Scientist: The target is a TrfB transcriptional repressor domain-containing protein from Betaproteobacteria, or possibly one domain of it.

Its sequence is: MKLKRLSPDEFDSLPWMAKTRFHDQTWSILRAVLVDGRTQADVATEYGVSKQRVNSLMGDFKRNYIAQAAATSNAVVSVTLEMPEQLALEVAGLLDALKACTDEDKKTEALEKAQNAVRRATKLLKG

The starting minibinder, 63 residues long, is: ELSIDSTYRPYLAPKDDGDGYEPVGLITVEGPEKAVNRIVSIVEQRAEYLGVKLKIRDNYRLQ

Where does it sit?

Colleague: Along the target's strand from Val76 to Pro84, and against the neighboring helices. All structures and binding effects here are computed, and would need experiments to confirm them.

Scientist: The first trial is Ile42→Glu + Tyr49→Ala, in the binder's helix. Ile42 touches target Leu111 and Gln115, and Tyr49 touches target Ala121 and Leu125. Does this at least match the start?

Colleague: No, it is predicted to fall short. Glu42 hydrogen-bonds to Gln115 but leaves Leu111, and Ala49 hardly reaches the target. Lost hydrophobic contact is the likely cost.

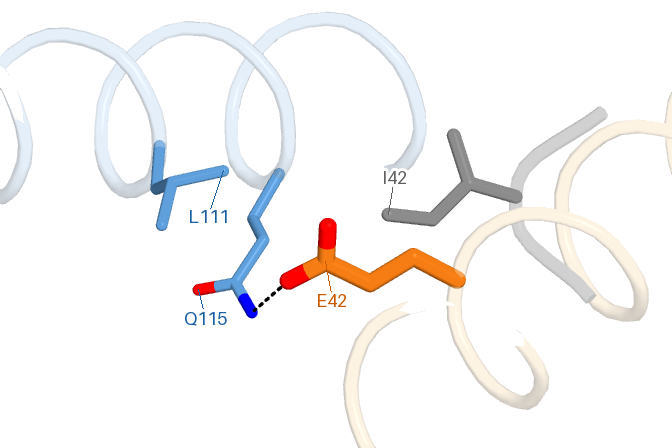
Ile42→Glu beside target Leu111 and Gln115, with the old side chain gray, the new orange and target residues blue. These views use one predicted model apiece and draw its polar contacts as dashes; some don't hold up in repeat predictions, and the text doesn't count them.

Scientist: Arg57, in the binder's third strand, contacts target Thr80 and forms a salt bridge with Glu82. Does Arg57→Tyr improve binding, or is it a liability?

Colleague: It improves predicted binding and becomes the current lead. Tyrosine keeps the backbone bond to Thr80 and hydrogen-bonds to Glu82. Its flat ring may suit this strand surface better than flexible arginine.

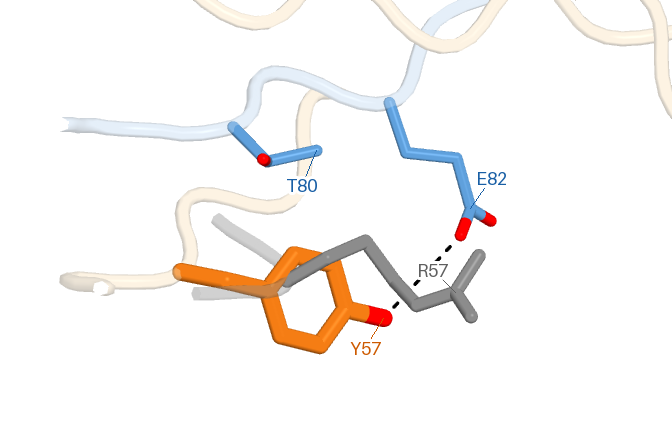
Arg57→Tyr beside target Thr80 and Glu82, with the old binder laid onto the new pose.

Scientist: Does Tyr57→Arg + Tyr60→Phe improve or worsen binding? It undoes that replacement and alters the same strand where Tyr60 meets target Ser78.

Colleague: It worsens modelled binding. Arg57 regains its salt bridge and Phe60 stays against Ser78. Losing the ring at 57 probably contributes.

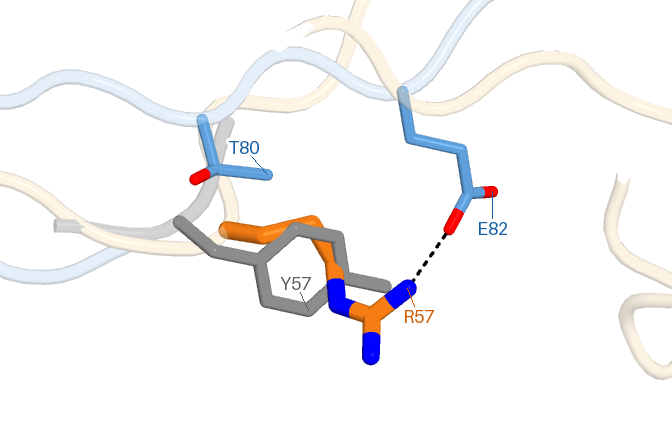
Tyr57→Arg beside target Thr80 and Glu82.

Scientist: What is the net effect of Tyr60→Phe alone, opposite target Ser78?

Colleague: A predicted net loss. Here Phe60 has no stable contact with the target, so the hydroxyl may help seat this end of the strand.

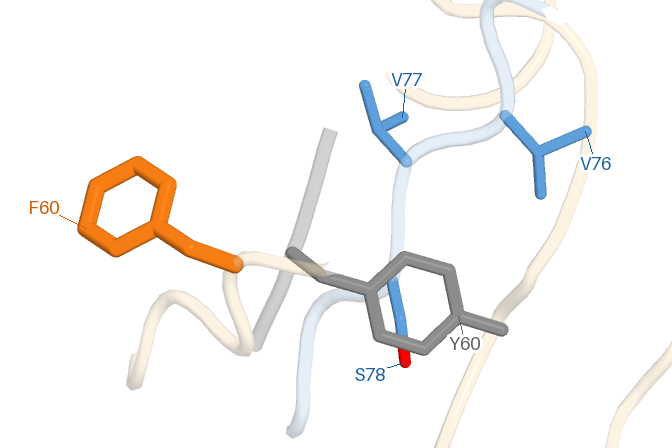
Tyr60→Phe near target Val76, Val77 and Ser78.

Scientist: In the binder's opening loop, Glu1 lies near target Glu104, and Leu2 touches target Lys107, Thr108 and Leu111. I need something as good as the current lead. Does Glu1→Ser + Leu2→Tyr clear that bar?

Colleague: Yes, it surpasses it in the predictions, and both replacements are kept. Ser1 removes a pairing of like charges, while Tyr2 covers the same patch with a larger side chain. Either could explain the gain.

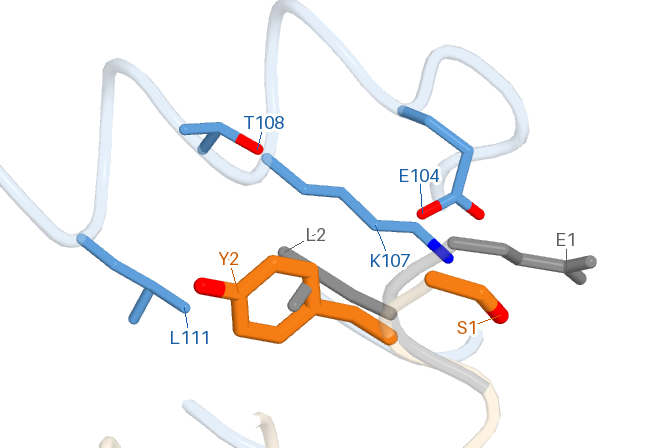
Glu1→Ser + Leu2→Tyr beside target Glu104, Lys107, Thr108 and Leu111.

Scientist: Val29, in the binder's second strand, rests against target Val79 and Leu95. Is Val29→Ile an improvement or a liability?

Colleague: Neither; it is computed to be neutral, so valine stays. Isoleucine keeps those contacts and adds a backbone hydrogen bond to target Ser78. There seems to be room for either.

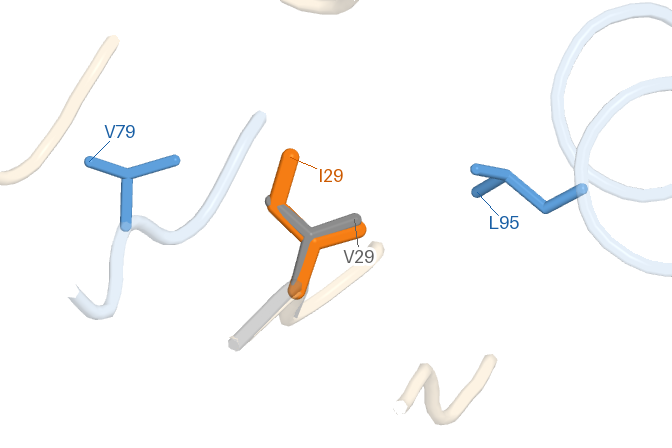
Val29→Ile beside target Val79 and Leu95.

Scientist: Further along, binder Gly31 pairs with the backbone of target Val77. Does Gly31→Asp improve or worsen binding?

Colleague: It greatly worsens predicted binding, and no reliable bound arrangement emerges. This position may need glycine's small size or backbone freedom.

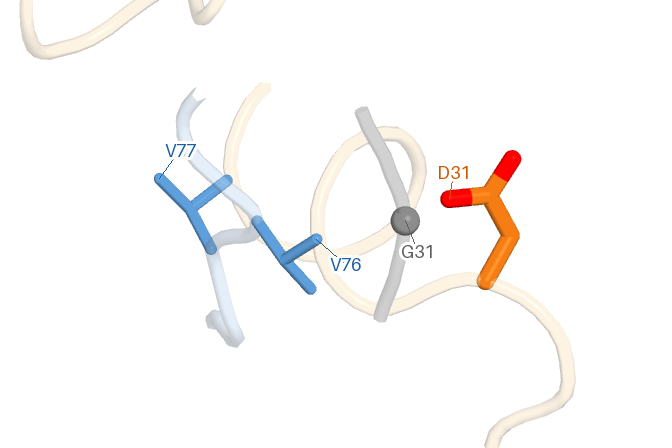
Gly31→Asp near target Val76 and Val77, with the variant laid onto the earlier design's pose.

Scientist: What is the net effect of Tyr49→Ala alone, removing the ring that meets target Ala121 and Leu125?

Colleague: No net effect is predicted, and tyrosine stays. Ala49 only grazes target Thr122, so the ring looks dispensable. That points to Ile42→Glu as the first trial's problem, although the background differs.

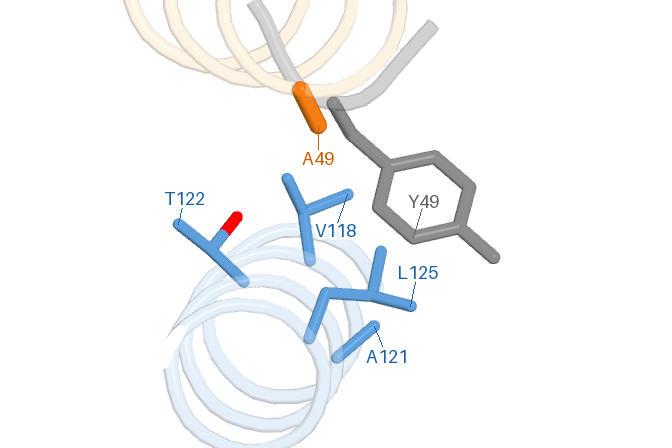
Tyr49→Ala near target Val118, Ala121, Thr122 and Leu125.

Scientist: Binder strand residue Glu30 touches target Val76 and Ser78, while helix residue Arg46 touches target Leu87 and pairs with Glu90. Does Glu30→Arg + Arg46→Leu measure up to the current lead?

Colleague: No, it is expected to fall short. Arg30 keeps only Val76. Leu46 touches Leu87 and target Val118 but cannot form the salt bridge. Either loss could matter.

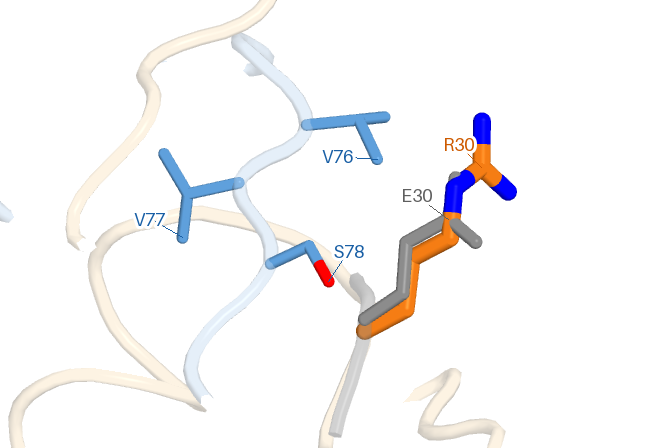
Glu30→Arg near target Val76, Val77 and Ser78.

Scientist: Gln45, in the binder's helix, leans on target Val118. Does Gln45→Glu help, or is it a liability?

Colleague: It helps predicted binding and joins the current lead. Glu45 hydrogen-bonds to target Gln115 and forms a salt bridge with Arg119, so complementary charge is the likely reason.

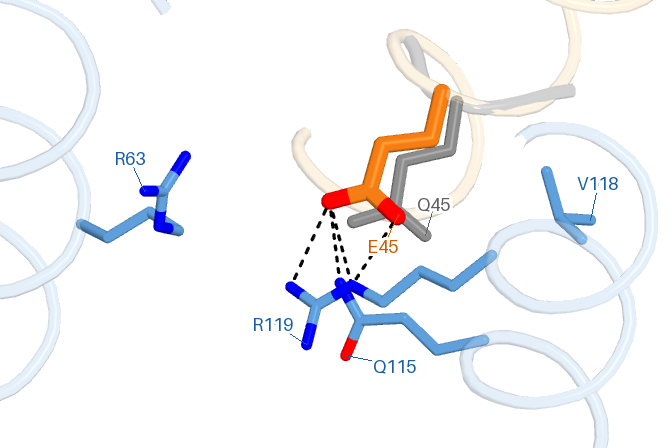
Gln45→Glu near target Gln115, Val118 and Arg119.

Scientist: Tyr8, in the binder's first strand, touches target Ala88 and Leu89, and Tyr57 meets target Thr80 and Glu82. Is binding better or worse with Tyr8→Lys + Tyr57→Leu?

Colleague: Worse, as modelled. Lys8 loses Leu89, and Leu57 cannot hydrogen-bond to Glu82 through its side chain. Either missing ring may be responsible.

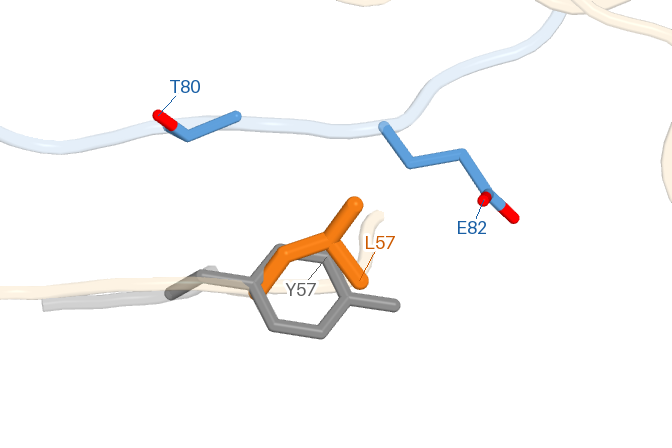
Tyr57→Leu beside target Thr80 and Glu82.

Scientist: Binder strand residue Ile27 nestles against target Ala88, Val91 and Ala92, and helix residue Val36 against target Val77 and Val79. What is the net effect of Ile27→Leu + Val36→Ile?

Colleague: About none in the predictions, so neither is kept. Leu27 trades Ala88 for target Leu95, and Ile36 keeps both partners. These hydrophobic sites appear to tolerate modest reshaping.

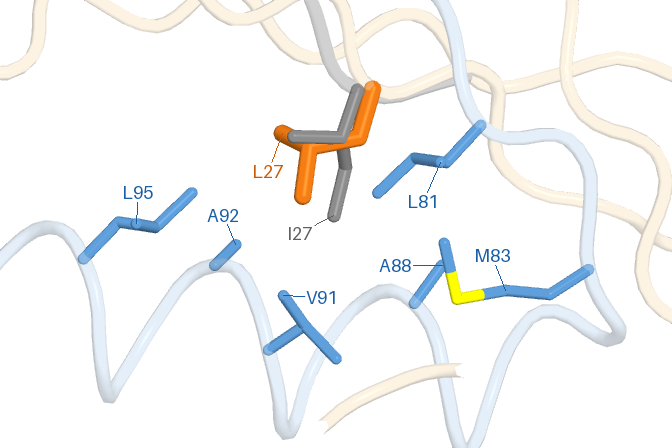
Ile27→Leu among target Ala88, Val91, Ala92 and Leu95.

Scientist: Tyr2→Glu + Ile27→Leu repeats that strand replacement and changes the loop residue touching target Glu104, Lys107, Thr108 and Leu111. Does it at least equal the current lead?

Colleague: No, its computed binding falls short. Leu27 keeps hydrophobic partners, but Glu2 makes no lasting contact. Since Leu27 is tolerated in the previous pair, suspicion falls on Glu2, which removes a ring and puts negative charge near Glu104.

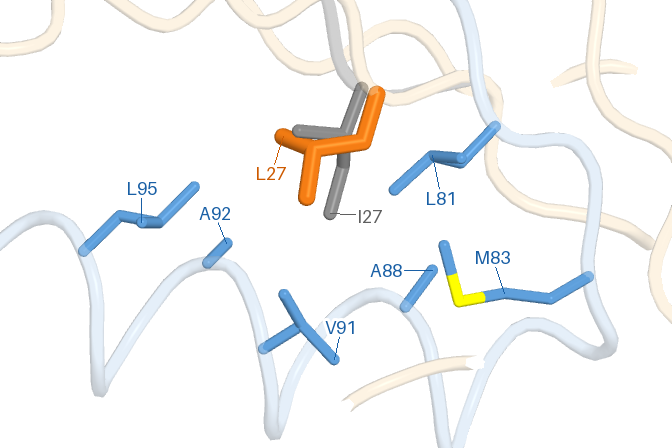
Ile27→Leu among target Met83, Val91, Ala92 and Leu95.

Scientist: Binder Lys55 and Tyr57 both contact target Glu82 from the third strand. Is Lys55→Arg + Tyr57→Phe a benefit or a liability?

Colleague: Neither, by prediction, and the current lead stands. Arg55 forms a salt bridge with Glu82, while Phe57 loses that partner but stays on target Thr80. The ring may matter more than its hydroxyl, or Arg55 may compensate.

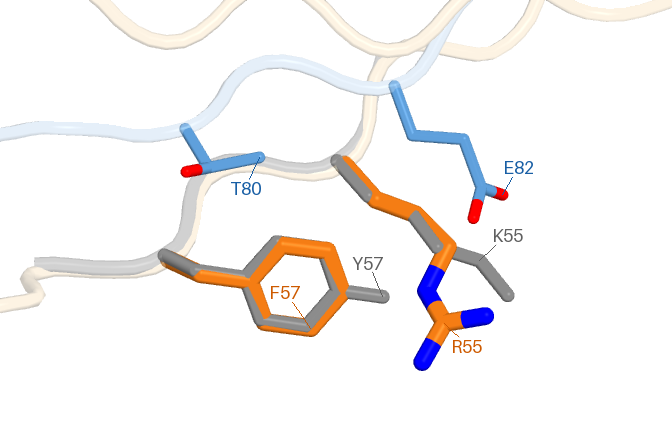
Lys55→Arg + Tyr57→Phe beside target Thr80 and Glu82.

Scientist: With binder Glu45 in place, does Val29→Ile, against target Val79 and Leu95, improve or worsen things?

Colleague: Neither; it again looks neutral in the model and is set aside. The backbone bond to target Ser78 reappears, but binder Val40 loses target Val79 and Leu81, perhaps offsetting it.

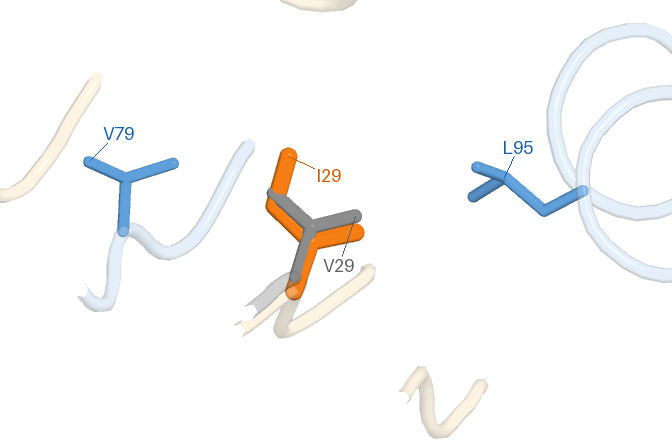
Val29→Ile beside target Val79 and Leu95.

Scientist: What is the net effect of Val29→Ile + Glu45→Asp, which also shortens the acid facing target Gln115 and Arg119?

Colleague: A predicted net gain, and both are carried forward. Ile29 behaves as before, and Asp45 keeps the hydrogen bond and salt bridge. Binder Asp5 and Glu48 gain salt bridges to target Lys99 and Lys126, respectively. Since Ile29 alone is neutral, the shorter acid probably helps, alone or in combination.

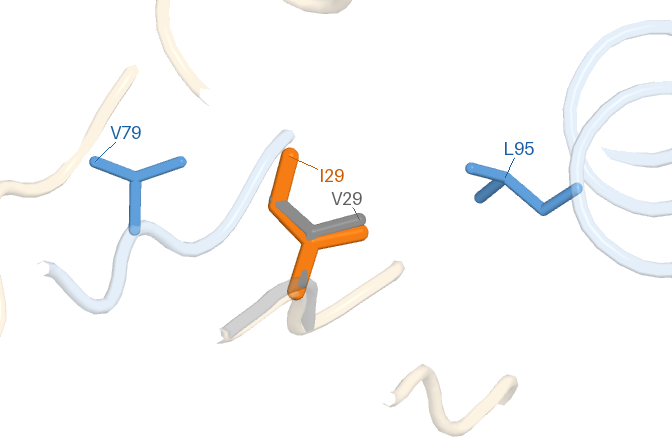
Val29→Ile next to target Val79 and Leu95.

Scientist: Binder loop residue Leu54 touches target Met83, and strand residue Arg61 touches target Ala75 and Val77. Does Leu54→Lys + Arg61→Glu clear the bar set by the current lead?

Colleague: No, it is predicted to fall far short. Lys54 shifts to target Leu81, and Glu61 has no consistent partner. Placing a charge against hydrophobic residues and losing the arginine's contacts could both hurt.

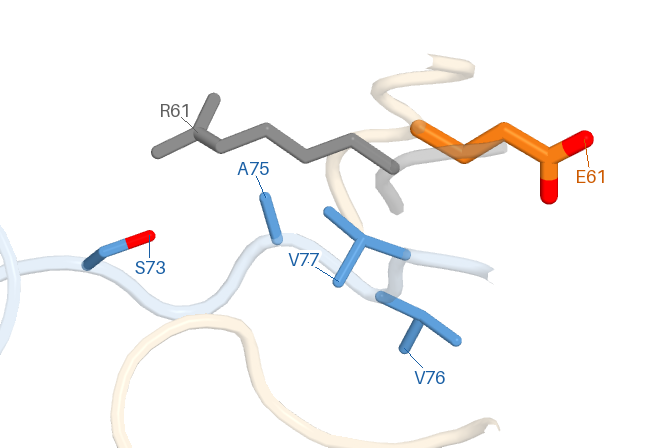
Arg61→Glu near target Ser73, Ala75, Val76 and Val77.

Scientist: Binder Ile27 still meets target Ala88, Val91 and Ala92, and Glu30 meets target Val76 and Ser78. Does Ile27→Tyr + Glu30→Leu improve binding, or is it a liability?

Colleague: It is a large predicted liability. Both keep their partners and Tyr27 adds target Leu95, so their contacts don't explain it. Tyrosine might crowd the hydrophobic site, or position 30 might prefer glutamate.

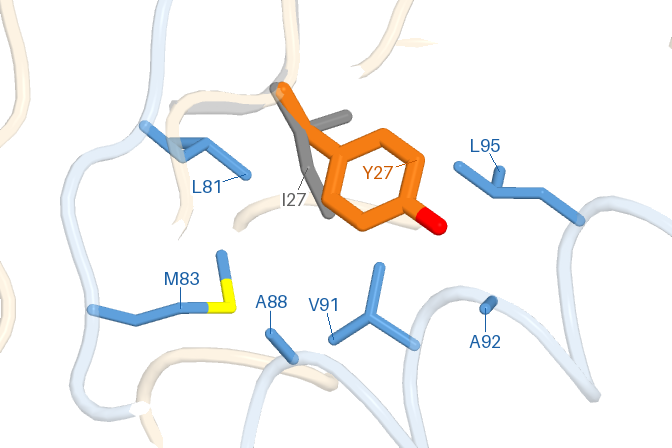
Ile27→Tyr among target Ala88, Val91, Ala92 and Leu95, with the old binder laid onto the new pose.

Scientist: Which design is best overall?

Colleague: The one carrying Glu1→Ser + Leu2→Tyr + Val29→Ile + Gln45→Asp + Arg57→Tyr. It is predicted to bind far better than the start, with a confidently modelled interface.

Its sequence is: SYSIDSTYRPYLAPKDDGDGYEPVGLITIEGPEKAVNRIVSIVEDRAEYLGVKLKIYDNYRLQ

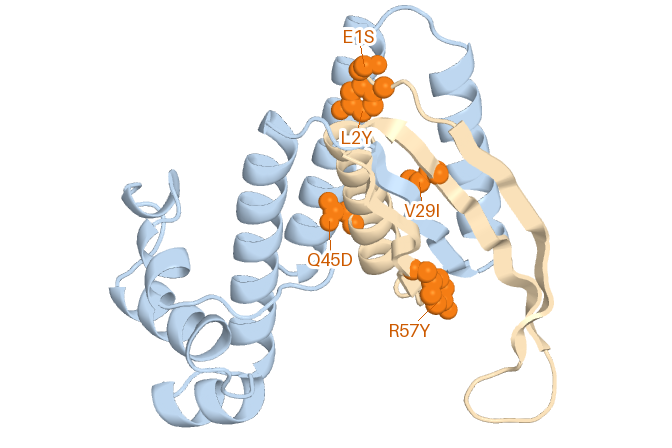
The whole final complex, with the target pale blue, the binder pale orange and side chains that differ from the start as orange spheres.

Scientist: So what does this target want from a binder?

Colleague: The predictions favor two binder strands pairing with the target's strand, with glycine at binder position 31, an aromatic ring at 57 and tyrosine at 60. Aliphatic side chains at 27, 29, 36 and 42 cover the hydrophobic surface alongside. They also favor an acid at 45 facing target Arg119, best as aspartate together with binder Ile29, and serine followed by tyrosine in the opening loop. The ring at 49 appears optional.

In the binder, they argue against aspartate at 31 and phenylalanine at 60, and probably glutamate at 2 or 42. Paired replacements also suggest, less certainly, keeping Tyr8, Glu30, Arg46, Leu54 and Arg61, and avoiding tyrosine at 27.